A minibinder for a Sphingomonas OstA family protein

The surface this binder covers is a stretch of beta strand, with exposed backbone and a mix of greasy and acidic side chains, bordered by loops and short helical segments. It belongs to an OstA family protein from Sphingomonas.

The target sequence is: MRLLLSSIVVLSLATPALAQQRHNSEAPIDFGADHIELQDKANRAILTGNVSVKQAEMTLTSARMTVAYTGQVVDGSPQVSRLDAAGSVVVTRPDQTARSQYAIYDLNQRTILMMGDVTLTQGGNVTHSQRLTLNLAEAQPHATLSGGRVTGTFSVPKRN

The starting binder, 94 residues long, is: MEKEERKEIGKEIYDYFSKLKKPSKKDIKAVLGFLLFGSNGISFSISKSGVKSIKKEIKSLDPYNLIFNLFILTKNGYYDEVEEILKELEKRLQ

The two are predicted to dock like this:
Amino acid sequence: MRLLLSSIVVLSLATPALAQQRHNSEAPIDFGADHIELQDKANRAILTGNVSVKQAEMTLTSARMTVAYTGQVVDGSPQVSRLDAAGSVVVTRPDQTARSQYAIYDLNQRTILMMGDVTLTQGGNVTHSQRLTLNLAEAQPHATLSGGRVTGTFSVPKRN
Amino acid sequence: MEKEERKEIGKEIYDYFSKLKKPSKKDIKAVLGFLLFGSNGISFSISKSGVKSIKKEIKSLDPYNLIFNLFILTKNGYYDEVEEILKELEKRLQ
Repeated sequence: MRLLLSSIVVLSLATPALAQQRHNSEAPIDFGADHIELQDKANRAILTGNVSVKQAEMTLTSARMTVAYTGQVVDGSPQVSRLDAAGSVVVTRPDQTARSQYAIYDLNQRTILMMGDVTLTQGGNVTHSQRLTLNLAEAQPHATLSGGRVTGTFSVPKRN
Repeated sequence: MEKEERKEIGKEIYDYFSKLKKPSKKDIKAVLGFLLFGSNGISFSISKSGVKSIKKEIKSLDPYNLIFNLFILTKNGYYDEVEEILKELEKRLQ
């Protein structure tokens, strides 16, 4: 499963290489919600209701989110460091969709940890796990699934 | 709202931000970043239902969240609600 699946995943990523781009974790971030409470002294914003986050080609949606940042919003210098999402989390990228109950996007480490009933859909393949780590720092971002039983369904391209 | 009332509210906002007695270039950049450009590429938007919720909270919001919502509503084009917050800020400065 290790290298052969990694090679298959690399081949799948290479096939859409012309349309696939590295995730830029320094790209602008657009937040949307039904309610946003700023707790600037605590360096966080609390987002509730139909939360959406867009950064470059990645979209994250959830029911609730805490945005942690350094600096101060009222000083015009906030720098987001972490997003903690909860409630029907969906992370969407050009060639994959991941769903979970919780997610943590660490912008400094450029990782997204998804937890709780995780489903990853990629290229017609569906994988289930309890945890998923998306490493966004590499030129070929990859997913690592773990926790409990990891299961999946593969679509095999037809060749004649 | 009448032209003279808009000018008075605009003056109150100007006076509020000009409380920085000798604003440095850093202070001016920070205020502009907060109000006009969103610093470090961050933007916030709010739904129509969220705007209705803000209107109910205006009188109880702390000053940080009043200014924060003023920023969000301005950037998202909810100018009637911006005027409501400006009137509340004017009231608190009296």

The binder lays its single strand alongside the target's residues Ile29 to Ala33 and brings helices against the surrounding surface. However believable they look, all structures and binding outcomes here are computed, and none is measured. Each trial edits the running best, which at first is the starting binder.

1. A quick check on p.Phe68Leu: is the prediction a gain, a loss or a wash? A loss. Phe68, in the binder's fourth helix, rests against the target's Ile36 and Leu38, and with leucine there the complex can no longer be modelled with confidence. Leucine is still greasy, but it is smaller and lacks the flat ring, so it probably covers this patch less well. Phe68 stays.

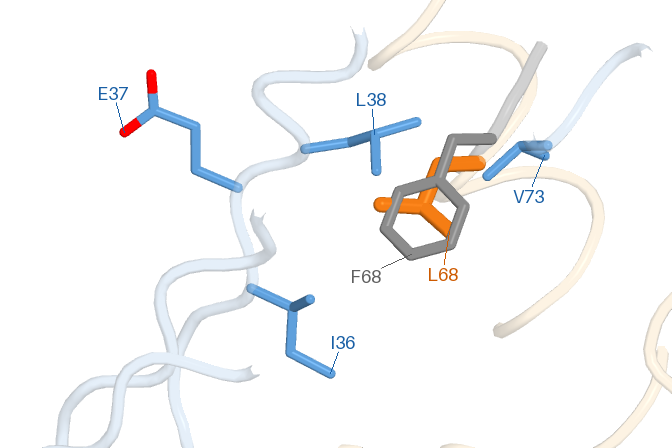
The site of p.Phe68Leu beside target Ile36, Glu37, Leu38 and Val73, with the old side chain gray, the new one orange and the target's residues blue. Each close-up shows one of several predicted models, with close polar atoms joined by dashes; a bond that most other predictions lack is treated as absent in the text.

2. Would p.Asn40Gly with p.Ser43Asp be a gain or a loss for predicted binding? A loss. The binder's Asn40, in the second helix, hydrogen bonds to the backbone of target Pro78. Its Ser43, in the strand, pairs with the backbone of target Ile29 and Phe31 and hydrogen bonds to target Asp30. The variant has no reliable placement. Glycine removes a bonding side chain and aspartate puts acid beside acid, so either edit could be responsible.

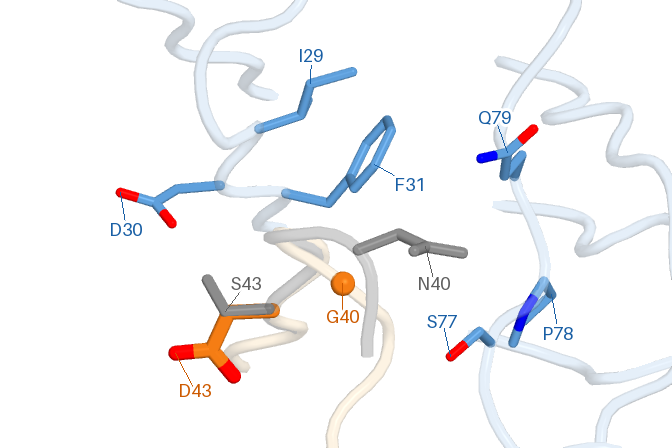
The sites of p.Ser43Asp and p.Asn40Gly, with target Ile29, Asp30, Phe31 and Pro78.

3. What does p.Ser39Tyr do to the binder's predicted affinity? Nothing meaningful. Neither side chain at this second-helix position keeps hold of the target. The binder does settle differently, bringing its Phe34, Leu36 and Phe37 against target Leu38, Gly76 and Pro78, respectively. Extra contacts evidently need not add up to a better design, and the running best is unchanged.

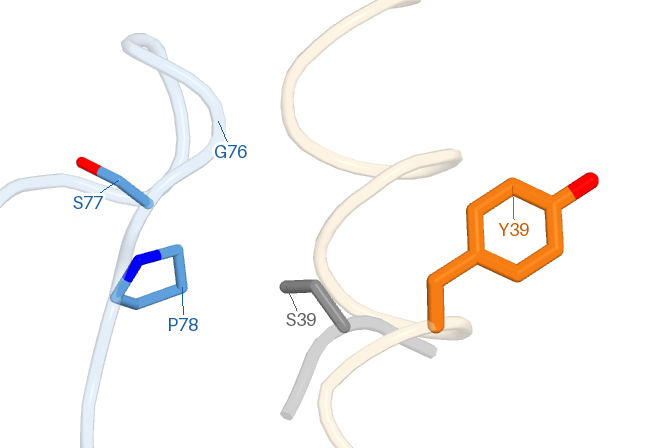
The site of p.Ser39Tyr, with target Gly76, Ser77 and Pro78.

4. Suppose we swap in p.Ala30Leu and p.Phe37Met. Is that a predicted upgrade? Yes, and both edits enter the running best. Both lie in the binder's second helix, and neither position touches the target consistently before or after, so the contacts do not explain the gain. The helix may sit better against the rest of the binder, but that is a guess, and we cannot divide the credit.

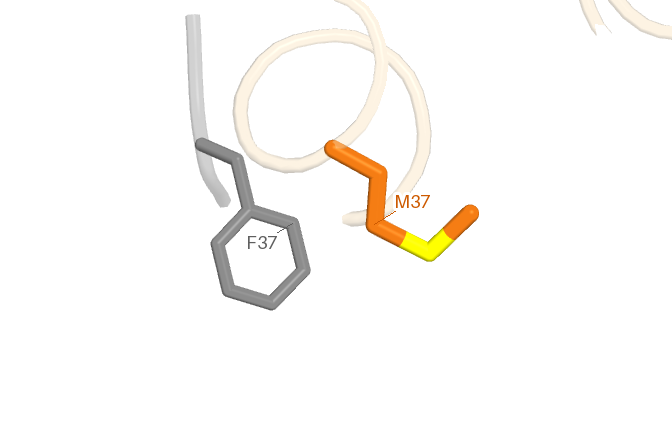
The site of p.Phe37Met, with no target residue near enough to be drawn.

5. Does the variant with p.Gly50Pro and p.Glu57Asp show higher predicted affinity than the running best? No, far lower. In the binder's third helix, Gly50 grazes target Asp34 and Glu57 hydrogen bonds to target His35. After the edits, the model finds no convincing way to seat the binder. Proline restricts the backbone where glycine leaves it free, and aspartate may be too short to reach the histidine. Either could hurt, and neither is kept.

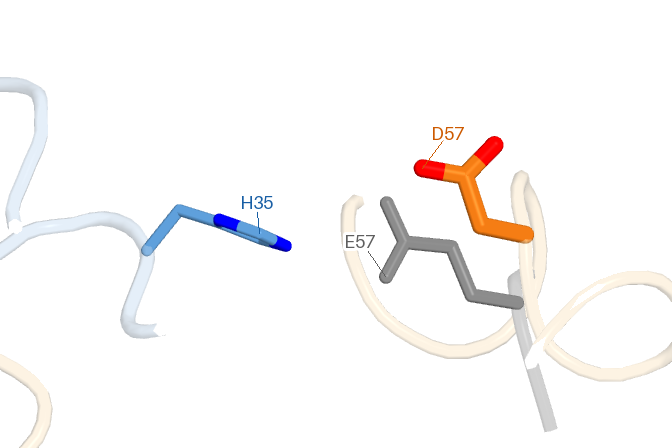
The site of p.Glu57Asp, with target His35.

6. What is the forecast for p.Gly38Ala with p.Asn40Ile: gain, loss or wash? A large loss. In the binder's second helix, Gly38 has no lasting contact with the target, while Asn40 now just brushes the target's Gly76 to Gln79. The variant's position on the target is uncertain. Isoleucine cannot offer asparagine's hydrogen bonds, and alanine may crowd a spot that suits glycine. Both trials that replace Asn40 lose, but each carries another edit.

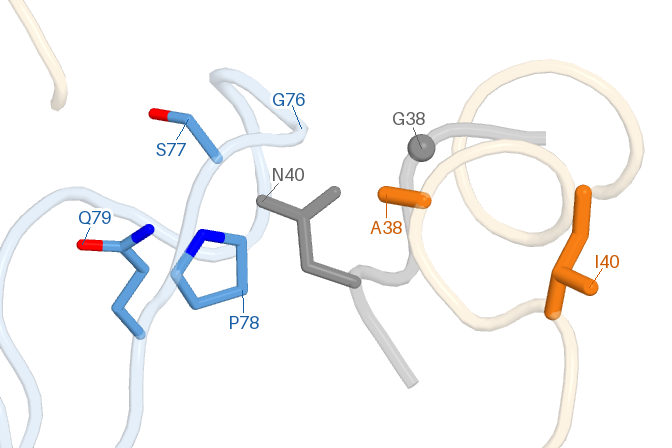
The sites of p.Asn40Ile and p.Gly38Ala, with the variant laid onto the earlier design's pose, beside target Gly76, Ser77, Pro78 and Gln79.

7. Would p.Lys11His with p.Phe68His help or hurt predicted binding? It would hurt badly. Binder position 11, in the first helix, stays out of the interface. His68 still meets target Leu38 but gives up target Ile36, and the binder's Asn65 also stops resting against Leu38. Alongside the leucine result, this suggests that the patch wants a ring that is both large and nonpolar, although the edit at position 11 may contribute.

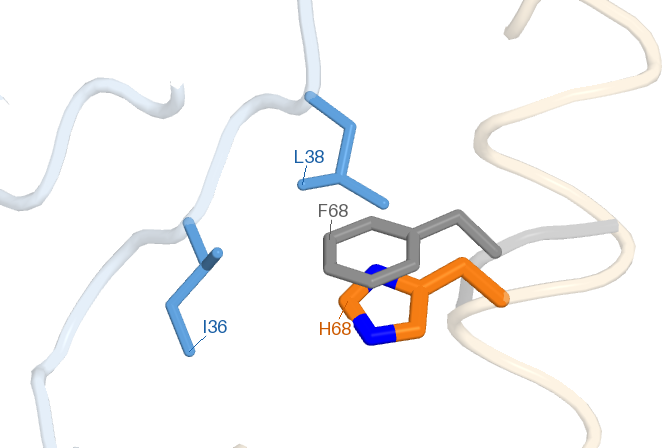
The site of p.Phe68His, with target Ile36 and Leu38.

8. How does p.Asn65Gln change the predicted affinity? It lowers it. Asn65, in the binder's fourth helix, nestles against target Glu37 and Leu38 and hydrogen bonds to the Leu38 backbone. Glutamine keeps the bond but loses the close fit. The binder's Tyr64 gains contacts with target Leu38 and Asp40, while its Glu57 loses the bond to target His35. The amide is the same, so the extra length is the likely problem.

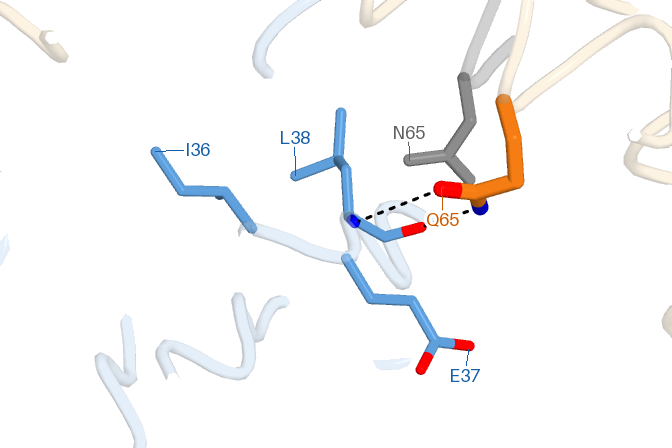
The site of p.Asn65Gln, with target Ile36, Glu37 and Leu38.

9. Say we bring in p.Ser45Arg and p.Pro63Thr. Should we expect an upgrade in binding? Yes, and the pair is carried forward. Arg45, in the binder's strand, keeps serine's backbone pairing with target Phe31 and Ala33. It trades a further hydrogen bond to the Phe31 backbone for a salt bridge with target Asp30, and lies along that residue and Gly32. The binder's Lys29 also reaches target Val74. Position 63, in the fourth helix, stays clear of the target. Charge pairing is an appealing explanation, but removing the proline could matter too.

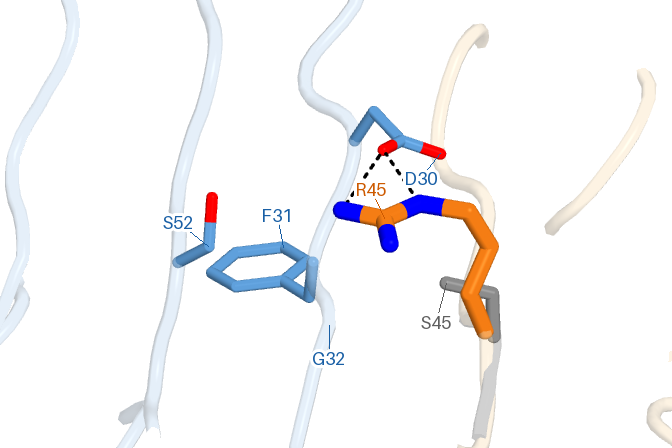
The site of p.Ser45Arg, with target Asp30, Phe31, Gly32 and Ser52.

10. Is the p.Ile72Asp variant predicted to bind more tightly than the running best? No, much more weakly. Ile72, in the binder's fourth helix, only skims target Ile36, and aspartate loses even that. The binder moves, and its Arg45 loses the salt bridge and its side-chain fit against target Asp30 and Gly32. New contacts from binder Phe44, Ser49 and Glu57, to target Ala45, Asp34 and His35 respectively, do not compensate. A charge probably sits poorly beside this greasy patch and may disturb the binder's own packing.

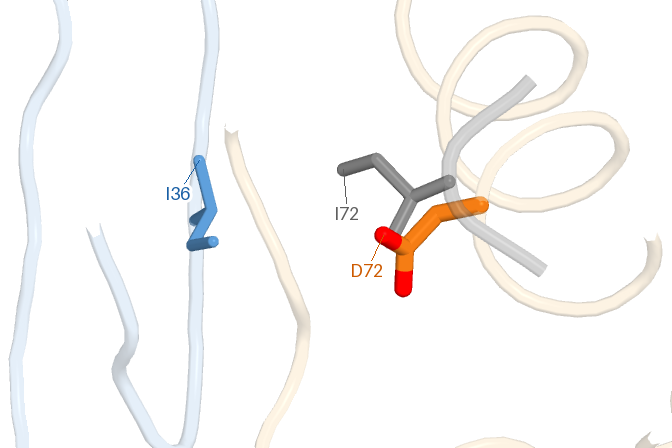
The site of p.Ile72Asp, with target Ile36.

11. Where do p.Arg45Ser and p.Glu57Asn leave predicted binding: ahead, behind or level? Far behind. Serine preserves the strand pairing and regains its bond to the backbone of target Phe31, but the salt bridge to target Asp30 and the contact with Gly32 disappear. In the third helix, asparagine loses the light touch that binder Glu57 has with target His35. This fits a useful role for Arg45, though the second edit prevents a clean test.

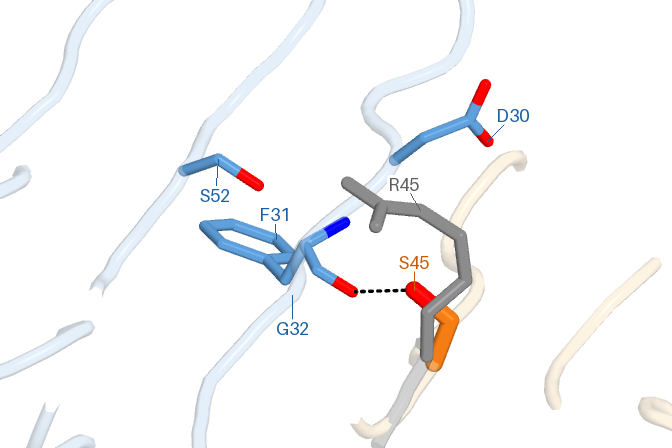
The site of p.Arg45Ser, with target Asp30, Phe31, Gly32 and Ser52.

12. Would p.Arg45Trp with p.Ser49Leu be a gain or a loss in modelled binding? A heavy loss. In the running best, binder Arg45 pairs with target Asp30, and Ser49, in the third helix, lies just within reach of target Asp34. The variant yields no trustworthy complex. Both edits put greasy bulk where a polar side chain faces an acid, which plausibly explains the result without telling us which matters more.

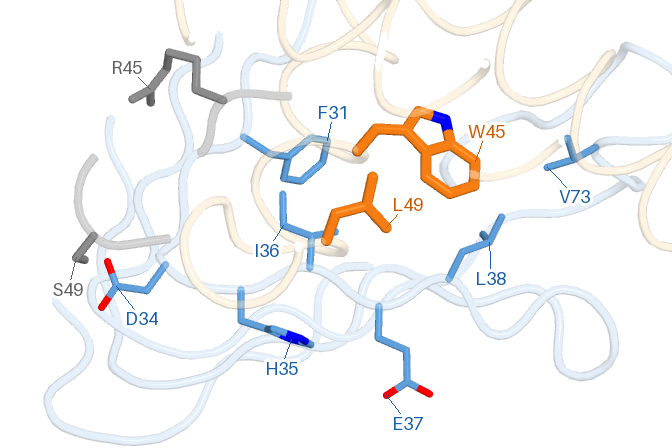
The sites of p.Arg45Trp and p.Ser49Leu, with the variant laid onto the earlier design's pose, and target residues including Phe31, Asp34, His35 and Ile36.

13. What does p.Ile42Val do to computed affinity? It reduces it. Ile42, in the binder's strand, touches both Phe31 and Val80 of the target, whereas valine reaches only Phe31. Valine suits strands well, so the missing carbon seems to matter by leaving this hydrophobic spot underfilled. Ile42 stays.

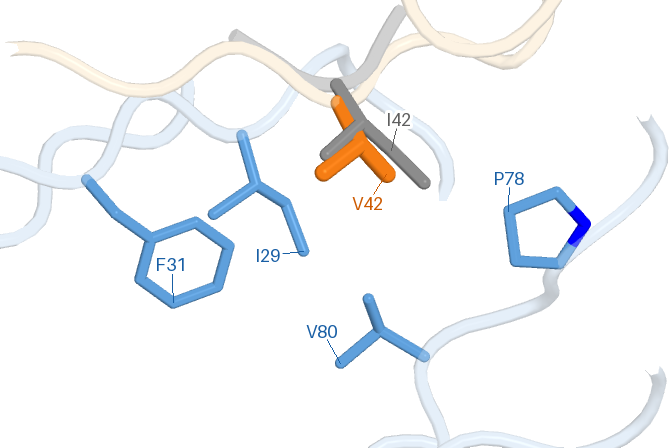
The site of p.Ile42Val, with target Ile29, Phe31, Pro78 and Val80.

14. Suppose we try p.Met37Tyr with p.Ile72Glu. Does the prediction call that an upgrade? No, a downgrade. The binder's Met37 by now leans on target Val73, and tyrosine keeps that contact and adds Pro78. Glu72, however, loses touch with target Ile36. Binder Phe44 and Ser49 gain contacts with target Ala45 and Asp34, but Lys29 leaves target Val74 and Arg45 fits less closely against target Asp30. Given the aspartate result, the acid at position 72 is the natural suspect, and tyrosine's own effect remains unknown.

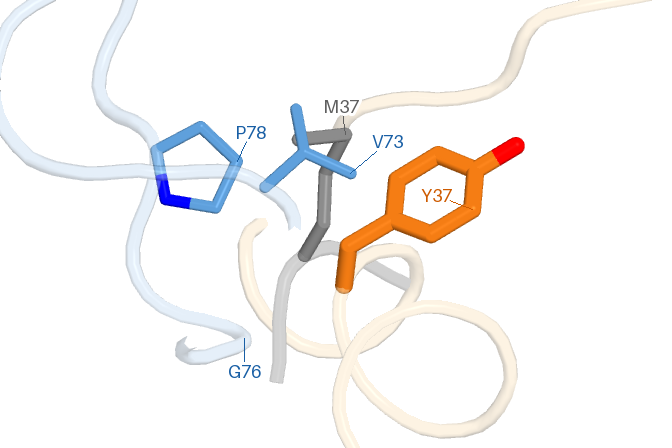
The site of p.Met37Tyr, with target Val73, Gly76 and Pro78.

15. Does the variant with p.Glu57Thr and p.Asn65Phe improve on the running best in predicted affinity? No, it falls far short. The binder's Thr57 no longer reaches target His35. Its Phe65 still lies against target Glu37 but cannot make asparagine's hydrogen bond to the backbone of target Leu38. Both larger replacements for Asn65 lose, suggesting that a compact amide fits best. Every variant that shortens Glu57 loses heavily too, though always with another edit present.

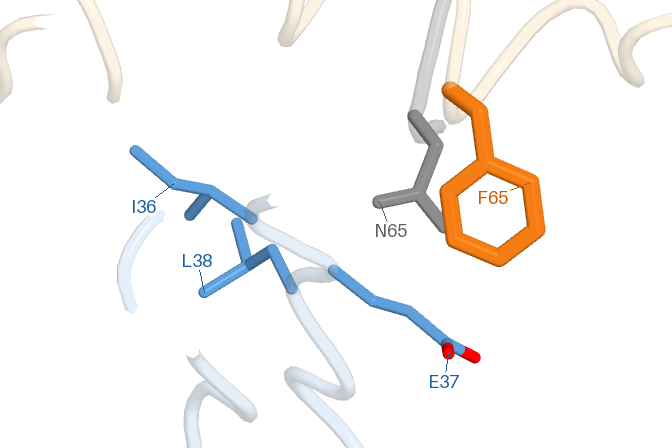
The site of p.Asn65Phe, with target Ile36, Glu37 and Leu38.

16. A quick check on p.Ile46His: is the prediction a gain, a loss or a wash? A gain, and the edit joins the running best. Ile46, in the binder's strand, makes only glancing contact with target Ala33 and Asp34, whereas histidine settles against target Ile36. Binder Phe44 picks up target Ala45, and Ser49 hydrogen bonds to target Asp34 and Asn50. In exchange, binder Phe34 leaves target Leu38, and Arg45 lies less snugly on target Asp30 while keeping the salt bridge. A flat, partly polar ring may suit this border between greasy and acidic surface.

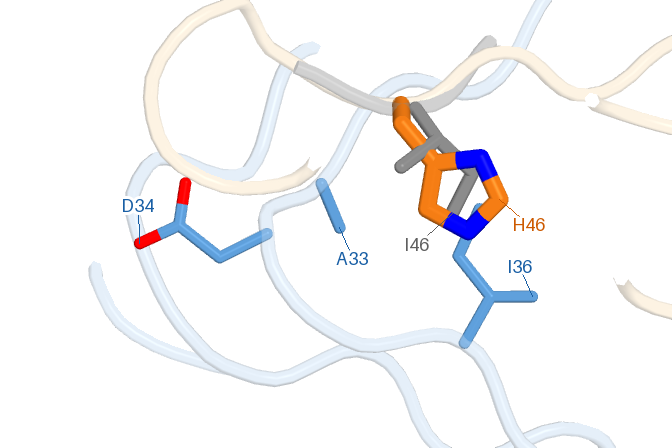
The site of p.Ile46His, with target Ala33, Asp34 and Ile36.

The best design overall carries p.Ala30Leu, p.Phe37Met, p.Ser45Arg, p.Ile46His and p.Pro63Thr. It is predicted to bind far better than the starting binder, and its interface is modelled with confidence.

Its sequence is: MEKEERKEIGKEIYDYFSKLKKPSKKDIKLVLGFLLMGSNGISFRHSKSGVKSIKKEIKSLDTYNLIFNLFILTKNGYYDEVEEILKELEKRLQ

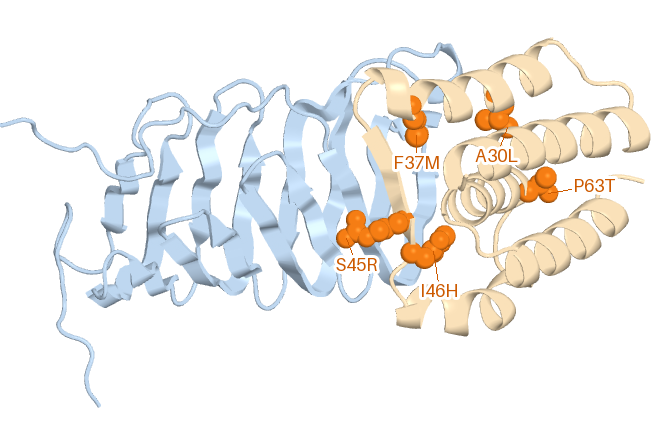
The whole final complex, with the target pale blue, the binder pale orange and the side chains that differ from the start shown as orange spheres.

So what does this target want? The predictions favor a binder whose Gly41, Ser43, Arg45 and Ser47 pair with the backbone of target Ile29, Phe31 and Ala33. They favor substantial hydrophobic side chains at binder positions 42 and 44, around target Phe31, and His46, Phe68 and Ile72 against target Ile36. Binder Asn65 supplies a compact amide for the backbone of target Leu38, while Phe34 and Met37 cover target Val73.

Opposite the target's acids, the favored design is polar or positive: Ser43 and Arg45 for target Asp30, Ser47 and Ser49 for target Asp34, and Lys29 for target Asp75. The case for these residues, and for keeping binder Asn40 and Glu57, rests on modelled contacts and paired edits, so it is less certain. The predictions argue against smaller side chains at binder positions 42 and 68, larger ones at 65 and acids at 72 and, more tentatively, against acid or greasy bulk facing the target's aspartates.